A lysine on one of the target's strands lies in the middle of this site, with the end of a helix on one side and a loop carrying a leucine and an aspartate on the other. The target is a dinitrogenase iron-molybdenum cofactor biosynthesis domain-containing protein from Sulfurovum, and the binder is an antibody Fv. Every structure and outcome here is computed, with no affinity measured.

Target sequence: MKIALPIKMNNSNSAIAPLFGKAKWFAIIDNDTLTIVANPAHGGGAVIDWLASIHVDTIILQEMGMNPYRKVQAYGNIKLYHIGFERVLLQDVLEKFKNNALTLLDEEEMAKVIAHHEKKHPAHDHHH

Starting design: VH: QVQLVQSGAEVKKPGSSVKVSCKASGGSLSDYGISWVRQAPGQGLEWMGSIVAIAGTTNYAQKFQGRVTITADESTSTAYMELSSLRSEDTAVYYCARLTPFGTAHWGQGTLVTVSS VL: DIQMTQSPSSVSASVGDRVTITCRASQGNTRFFNWYQQKPGKAPKLLIYAGNRLRSGVPSRFSGSGSGTDFTLTISSLQPEDFATYYCQQDYRYYTFGQGTKVEIK

Structure prediction before any mutation:
């Protein structure tokens, strides 16, 4: 299992970055090894392509727009988990994931996340 | 709704190859991947492999590695499965299906491939 | 590849019976099982995904449960249209199916 999370800061207990496509850093977890990498991509769709290219199969996130979600659907092998909409720290999220306490985002749950994203970021931010 | 329409039934000789097509209508293969599953008469479902068309990446079941080739043509929204070195045990209905992280809800109608001398 | 062991291979049951089908993956890192129903001459129909989530339009008498490597499909009160073959599927990297369970009329 290879997991990616958008994070605000280059440290192992950063807050999760709310806007998936605009995160400056990603935490990558591969067989319990944490690596923090600078986001090389511009926009949520490009982030999905990048994460797929490094064989990420699991993304844990707060917000995502419709365009990156369409890319997730196109790959078909990436699972999405939701942390809720409040500020949380990376290590707390990883503990919840380990205990199966995060919401798996199917189409029904993802529609709620996208609706929340569109209310918070009208018109110009559907690319994130 | 996406519909997956497969090519017609085929009768093949042992040692030959078969190429089954799967056309997506109502959508594009740039929007989702394709999985291939077969079922021999009276037997269970057997996953063969998958393709993510936008990346051109494939994943094959170990049993079929080296005999199966899965491809996609995005311009025609068509996926293909080619199985080589056919044997009588390869007689089956071959299905294509939409690849999703939540199982497979959209199946093609199936293609019967009969391998006989 | 992961092996999927489904039990029992067949069930003889009456309308109204509670039917339970189990599925076990050979490796412990499986988070998600899918369950399919198949009738003769038709493509499989997805019933349950992610172990316990009912697909829209599937009757509520179907339920999924389990964790780790062991998962269960339950039909709480068997109906005439439920006589079919049921398959589990592991849905991580290799989309391996169980061998099937045929539910037959008693």
């Amino acid at each position: 299992m290879k997991i990616a999370l958008p994070i605000k800061m280059n440290n192992s207990n950063s807050a999760i970055a709310p806007l998936f496509g605009k995160a400056k850093w990603f935490a990558i977890i591969d067989n319990d090894t944490l690596t923090i990498v600078a986001n090389p991509a511009h926009g949520g769709g490009a982030v999905i392509d990048w994460l797929a290219s490094i064989h990420v199969d699991t993304i844990i996130l707060q917000e995502m727009g419709m365009n990156p979600y369409r890319k997730v659907q196109a790959y078909g092998n990436i699972k999405l988990y939701h942390i809720g909409f409040e500020r949380v720290l990376l290590q707390d999220v990883l503990e919840k994931f380990k205990n199966n306490a995060l919401t798996l985002l199917d189409e029904e749950e993802m529609a709620k996340v996208i609706a929340h994203h569109e209310k918070k970021h009208p018109a110009h931010d559907h690319h994130h | 709704q996406v519909q997956l329409v497969q090519s017609g039934a085929e009768v093949k000789k042992p040692g030959s190859s078969v190429k089954v097509s799967c056309k997506a209508s109502g959508g594009s293969l740039s929007d989702y991947g394709i999985s291939w599953v077969r079922q021999a008469p009276g037997q269970g479902l057997e996953w063969m492999g998958s393709i993510v068309a936008i990346a051109g990446t494939t994943n094959y079941a170990q049993k079929f590695q080296g005999r199966v080739t899965i491809t996609a043509d995005e311009s025609t929204s068509t996926a293909y499965m080619e199985l080589s070195s056919l044997r009588s045990e390869d007689t089956a209905v071959y299905y294509c299906a939409r690849l999703t992280p939540f199982g497979t809800a959209h199946w093609g109608q199936g293609t019967l491939v009969t391998v006989s001398s | 590849d992961i092996q999927m062991t489904q039990s029992p291979s067949s069930v003889s049951a009456s309308v109204g019976d509670r039917v339970t089908i189990t599925c076990r993956a050979s490796q412990g890192n499986t988070r998600f099982f899918n369950w399919y129903q198949q009738k003769p001459g038709k493509a499989p129909k997805l019933l349950i995904y992610a172990g316990n989530r009912l697909r829209s339009g599937v009757p509520s008498r179907f339920s999924g449960s389990g964790s780790g490597t062991d998962f269960t499909l339950t039909i709480s009160s068997l109906q005439p249209e439920d006589f079919a073959t049921y398959y589990c599927q592991q849905d991580y990297r290799y989309y391996t199916f169980g061998q099937g369970t045929k539910v037959e009329i008693k």

Numbering runs sequentially along each chain. Binder residues carry VH or VL, and all others are the target's. At the start, VH Pro101 and VL Phe32, Asp91 and Tyr92 gather around that lysine, Lys79, and nearby Met1 and Asp57. CDR-H1 and CDR-H2 meet the helix at Ala74 and Tyr75, while VH Phe102 and CDR-L2 cover the loop from Leu104 to Asp106. Each round is compared with the best design so far, the reference.

Does VL R53H make a stronger binder, a weaker one, or no difference? A stronger one, by prediction. In CDR-L2, the arginine forms a salt bridge with Asp106, hydrogen-bonds to the backbone of Leu104 and rests against that residue. Histidine keeps only the packing, so the contacts do not explain the gain. The variant becomes the reference.

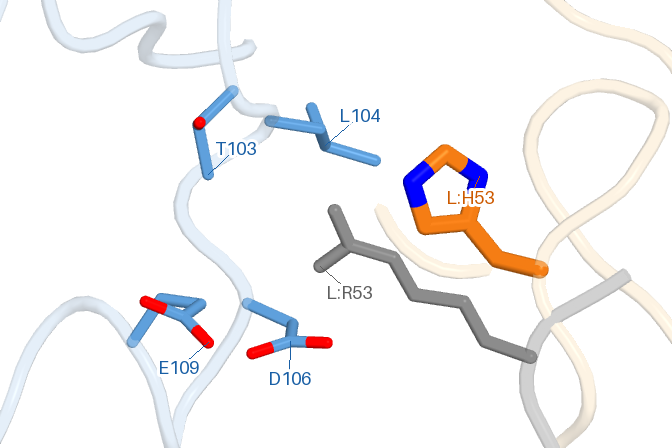
VL R53H beside Leu104 and Asp106, with the old side chain gray, the new one orange and target residues blue. Dashes in these pictures mark polar contacts in a single prediction; the discussion ignores those that don't recur across predictions.

After VH I54K and VH F102Y, how well does the Fv bind? Probably far less well, the prediction says. VH Ile54 lies against Ala74 and Tyr75, and VH Phe102 against Leu105 and Asp106, but the variant cannot be placed reliably. A charge on the nonpolar helix patch could be costly, though this round cannot separate the two changes. Both are dropped.

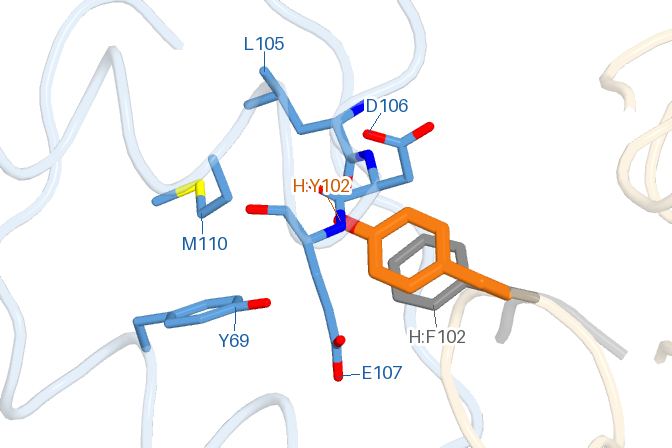
VH F102Y overlaid on the reference pose, near Leu105, Asp106 and Glu107.

Is the effect of VH I54L with VH P101Y positive, negative or null? The predicted effect is strongly negative, and again no trustworthy pose emerges. Leucine is a mild replacement beside Ala74 and Tyr75. Tyrosine is a drastic one for the CDR-H3 proline that fits against Gly76, Ile78 and Lys79, which makes it the likelier cause, although neither change is tested alone.

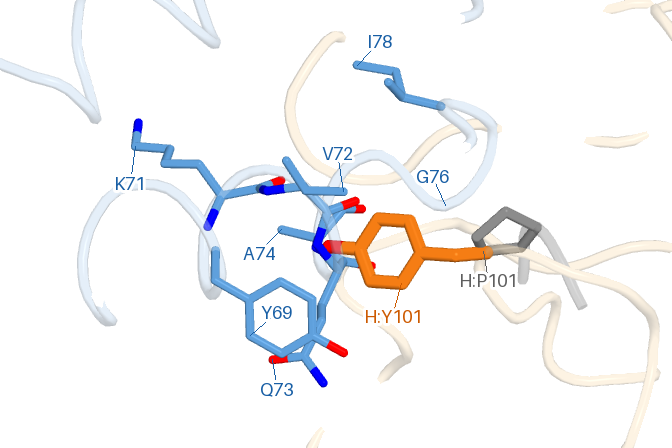
VH P101Y overlaid on the reference pose, near Gln73, Gly76 and Ile78.

Is VH Y32F with VH L99R worth making if we want tighter binding? Likely yes, as it is predicted to bind better. Either ring at VH 32 only grazes Gln73 and Ala74. VH Leu99 hardly reaches the target, whereas arginine hydrogen-bonds to the backbone of Tyr75 and lies along Gly76 and Asn77. Helix ends often offer free carbonyls to such a donor, which may help here. VH Arg98 also gains a salt bridge to Glu107, while VL Asp91 loses its own to Lys79. Both changes enter the reference and share the credit.

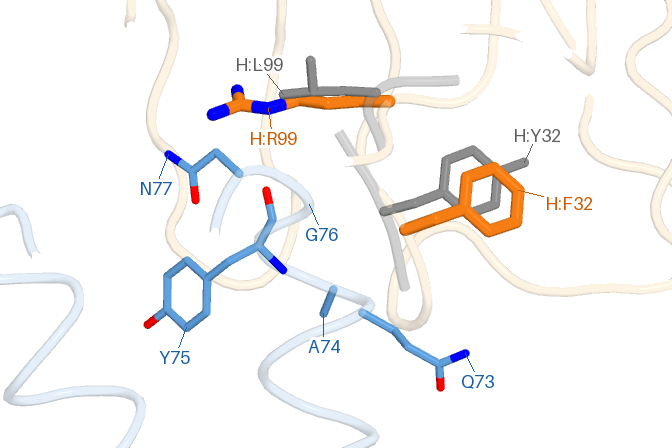
VH L99R and VH Y32F with the stretch from Gln73 to Asn77.

How is binding affected by VH I54F with VH F102Y? Positively, in the model. VH Phe54 covers Ala74 and Tyr75 as isoleucine does, with a broader nonpolar face. VH Tyr102 still packs on the Leu104 loop, reaches Lys79, and adds hydrogen bonds to the backbones of Leu80 and Leu105, the kind of bonding a hydroxyl makes possible. The VL Asp91 salt bridge returns too. We keep both changes. Since tyrosine fits here, lysine at VH 54 looks the likelier problem in round two, though the background has since changed.

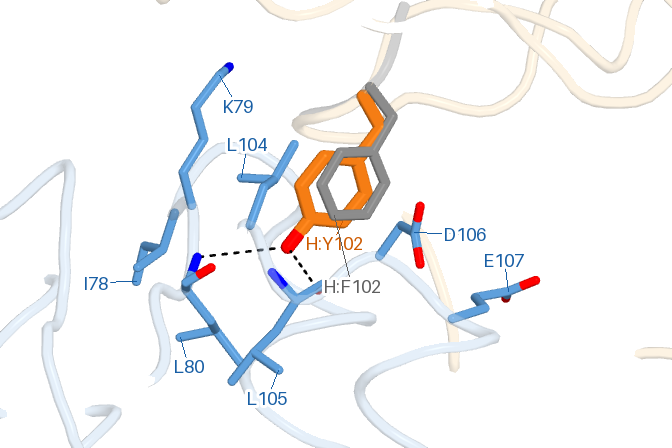
VH F102Y among Lys79, Leu80, Leu104, Leu105 and Asp106.

Should we call VL R31N affinity-enhancing, affinity-reducing or neutral? Sharply affinity-reducing, as computed. This CDR-L1 arginine packs against Met1 and Phe97 and hydrogen-bonds to Asn100 and the Phe97 backbone. Asparagine manages just a hydrogen bond to Tyr81, and VH contacts with Ala74, Asn77 and Ile78 fall away as well. The position appears to need arginine's length as well as its polar tip, so it stays.

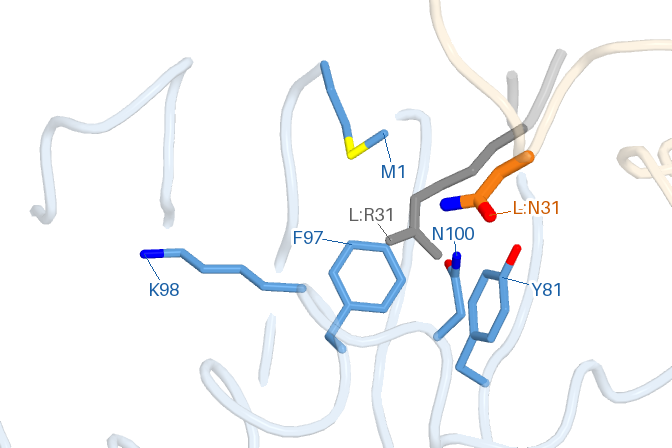
VL R31N near Met1, Tyr81, Phe97 and Asn100.

Where does VH G33A belong: stronger, weaker or unchanged? With the predicted stronger binders. Glycine and alanine make the same backbone-to-backbone hydrogen bond with Ala74. Elsewhere, VL Tyr92 regains its hold on Met1, while packing on Asn77 and Asp57 thins. Alanine allows fewer backbone conformations, so it may steady CDR-H1 in a useful shape. It joins the reference.

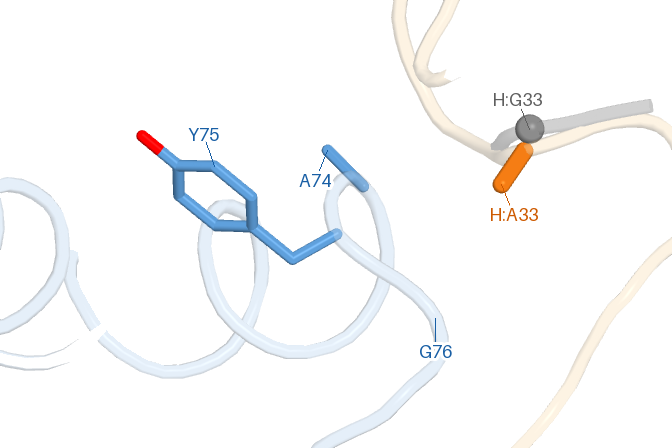
VH G33A beside Ala74, Tyr75 and Gly76.

How well should the Fv bind after VH P101W? Much less well, according to the model. Proline nestles against Gly76 through Lys79. Tryptophan spreads further, to Tyr69, Val72, Gln73, Asp106 and Glu107, but neighboring VH Tyr102 loses its packing on Lys79 and Leu104 and its bond to Leu80. The large ring seems to win its contacts by displacing better ones, and we leave it behind.

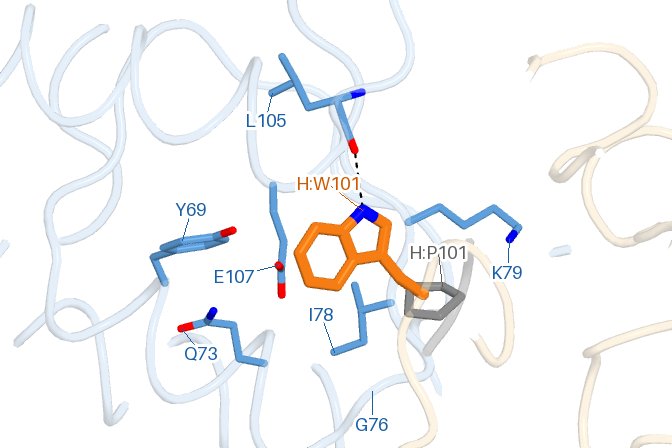
VH P101W among Tyr69, Gln73, Ile78, Lys79 and Glu107.

Is the effect of VH R98K on affinity positive, negative or null? Null, as far as the prediction can tell. The arginine at the base of CDR-H3 pairs with Glu107, while lysine finds no lasting partner. That salt bridge apparently adds little, as is common for charge pairs open to water. The reference stands.

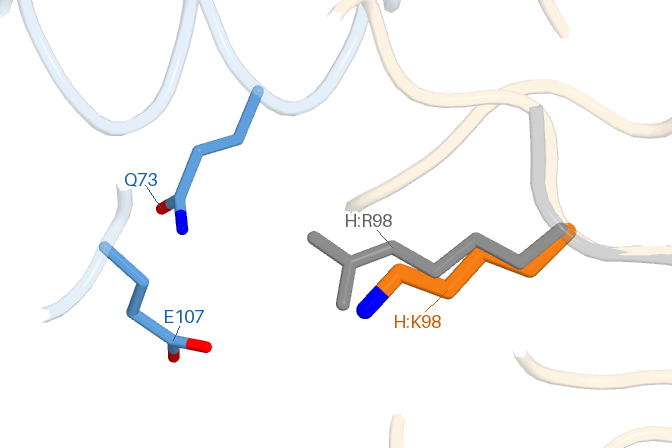
VH R98K with Gln73 and Glu107.

Would VH P101T be worth synthesizing for tighter binding? No, it is predicted to bind worse. Threonine keeps proline's contacts from Gly76 to Lys79 and even adds a hydrogen bond to the Ile78 backbone. Yet VH Tyr102 and VL Arg31 lose contacts with Lys79, and VL Tyr92 its packing on Met1. Since both a small and a large replacement fall short, proline's rigid ring probably helps shape CDR-H3. We retain it.

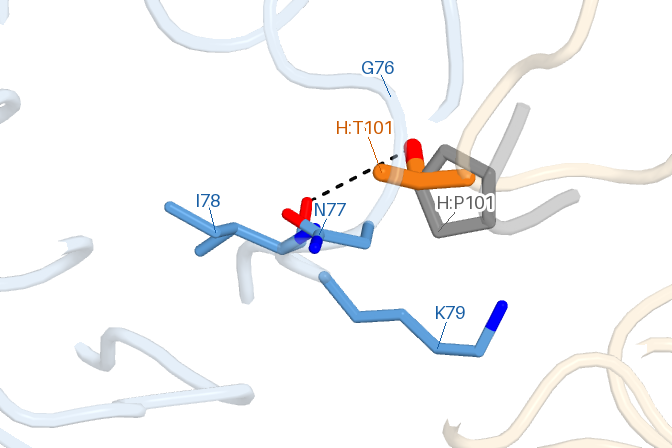
VH P101T against Gly76, Asn77, Ile78 and Lys79.

What do VH F32S and VH Y102K do to binding? They are predicted to weaken it greatly. Serine gives up phenylalanine's faint touch on Gln73 and Ala74. Lysine forms salt bridges with Asp106 and Glu109 but lacks tyrosine's backbone bonds to Leu80 and Leu105. The pose shifts, and VH Val52 and VH Phe54 come off Tyr75. Whichever change is responsible, the new charge pairs do not compensate, and neither is kept.

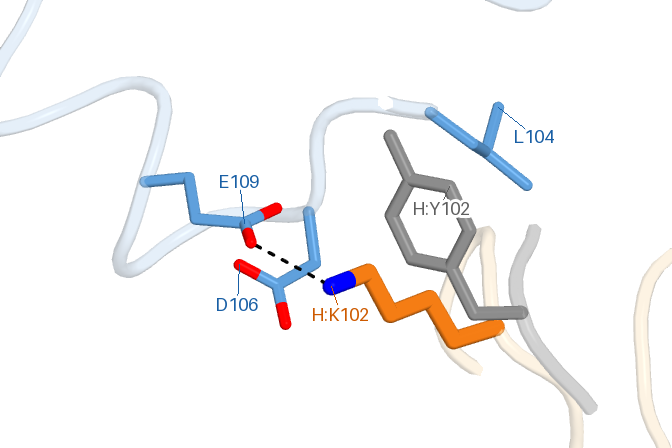
VH Y102K near Leu104, Asp106 and Glu109, with the reference overlaid on the new pose.

Is VH S30L enhancing, reducing or neutral for affinity? Neutral, by calculation. Serine and leucine alike only brush Ala74 from the rim of CDR-H1. A larger nonpolar side chain presumably gains nothing without a surface to cover, so the reference is unchanged.

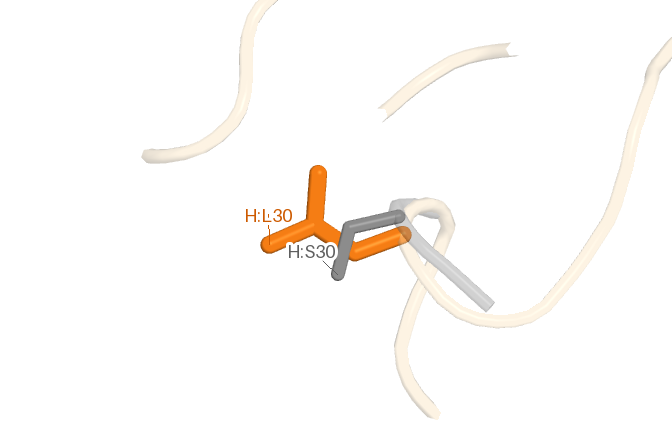
VH S30L, with no target residue close enough to be drawn.

Does VH T100I sort as stronger, weaker or unchanged? Weaker, in the prediction. Both side chains scarcely meet Gly76, so the effect looks indirect. VH Arg99 loses its bond to Tyr75 and sits near the like charge of Lys79, and the bonds from VH Asp31 to Ala74 and VH Arg98 to Glu107 disappear. Threonine may help arrange CDR-H3, and it remains.

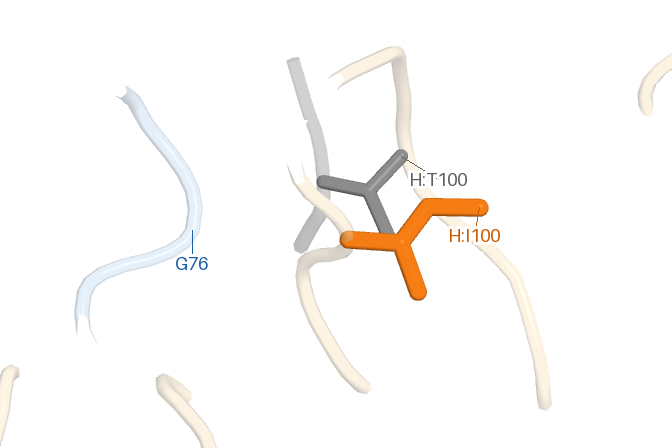
VH T100I next to Gly76.

How does the Fv fare after VH F32M? Its predicted binding is about the same. Methionine skims Gln73 and Ala74 just as phenylalanine does, and VL Arg31 picks up a hydrogen bond to Tyr81 without evident benefit. A ring seems unnecessary here, but nothing displaces the reference.

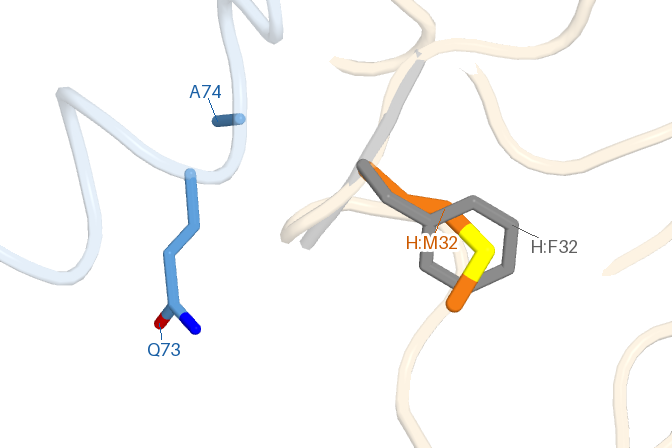
VH F32M beside Gln73 and Ala74.

Are VH D31G and VH T100Y together positive, negative or null for affinity? Heavily negative, by prediction, with no dependable pose to inspect. VH Asp31 bonds to Ala74 through its backbone, which glycine could do too, but with more freedom to move. Tyrosine adds bulk where threonine only grazes Gly76. Either could unsettle its loop, and both are discarded.

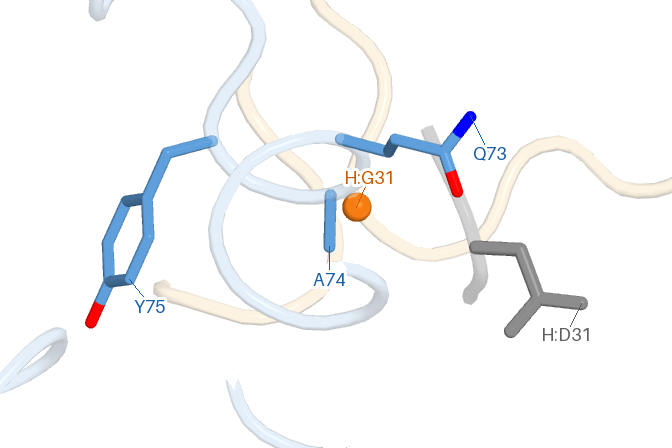
VH D31G overlaid on the reference pose, near Gln73, Ala74 and Tyr75.

Is VH F32R with VL D91N worth making for a tighter grip? No, the model expects weaker binding. Arginine stays as peripheral to Gln73 and Ala74 as phenylalanine, while VH Asp31 loses its bond to Ala74. In CDR-L3, uncharged asparagine forfeits the salt bridge to Lys79. That is a tempting explanation, but round four improves despite losing the same bridge, so the cause stays open. The reference holds.

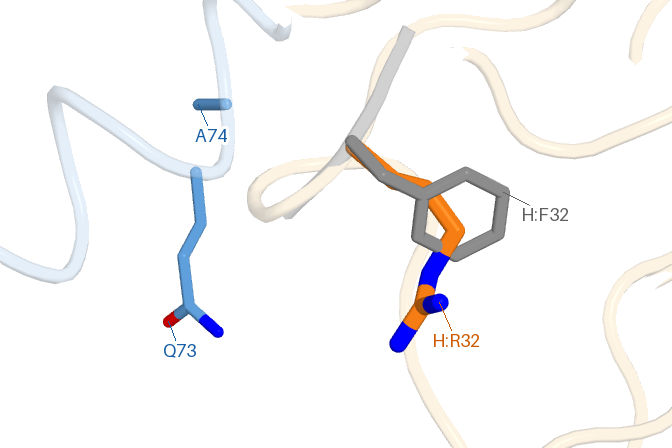
VH F32R beside Gln73 and Ala74.

How does binding respond to VH V52Y with VL F32W? It is predicted to fall steeply. Tyrosine packs on Tyr75 as valine does. Tryptophan keeps phenylalanine's contact with Lys79 but loses Met1, and VH Arg99 lets go of the Tyr75 backbone. Both changes enlarge side chains already in contact, so crowding at either is plausible. Neither is adopted.

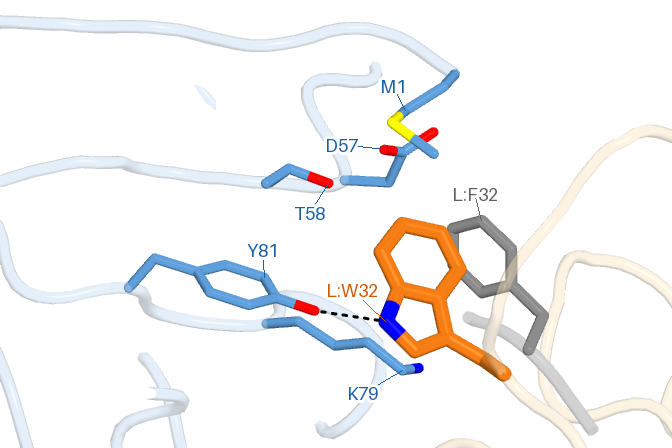
VL F32W among Met1, Asp57, Lys79 and Tyr81.

The best design is therefore the one from round seven, carrying VL R53H and VH Y32F, G33A, I54F, L99R and F102Y. Its modelled interface is confident, and it is predicted to bind far better than the start.

Final design: VH: QVQLVQSGAEVKKPGSSVKVSCKASGGSLSDFAISWVRQAPGQGLEWMGSIVAFAGTTNYAQKFQGRVTITADESTSTAYMELSSLRSEDTAVYYCARRTPYGTAHWGQGTLVTVSS VL: DIQMTQSPSSVSASVGDRVTITCRASQGNTRFFNWYQQKPGKAPKLLIYAGNHLRSGVPSRFSGSGSGTDFTLTISSLQPEDFATYYCQQDYRYYTFGQGTKVEIK

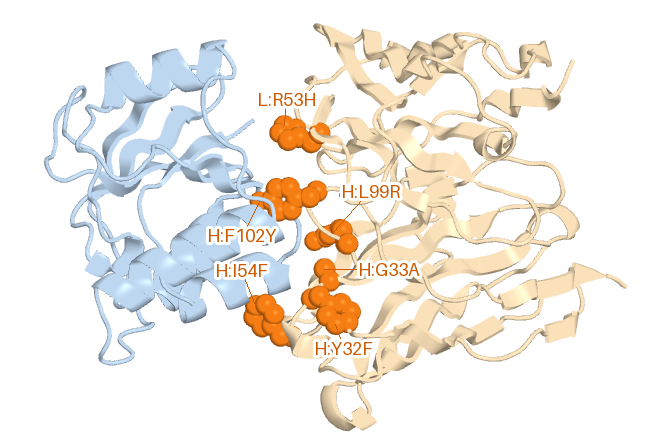
The final complex, with the target pale blue, the binder pale orange and the side chains that differ from the start as orange spheres.

So what does this target want? At the helix end, the predictions favor backbone bonds from VH Asp31 and VH Ala33 to Ala74, nonpolar cover of Tyr75 by VH Val52 and VH Phe54, and a long donor, VH Arg99, reaching its backbone. In the middle, they favor VH Thr100 and a rigid VH Pro101, followed by VH Tyr102, which both packs and bonds to the Leu80 and Leu105 backbones. VL Arg31 needs its reach to Phe97 and Asn100, and compact VL His53 suits Leu104. The best design also keeps VL Phe32 and VL Asp91 on Lys79, and VL Tyr92 on Met1.

The predictions leave some freedom at VH 30, 32 and 98. They argue against replacing VH Pro101, shortening VL Arg31 or adding bulk at VH 100 and, less surely, against lysine at VH 54 or 102 and larger rings at VH 52 or VL 32. Here they reward fit and backbone hydrogen bonds more consistently than salt bridges.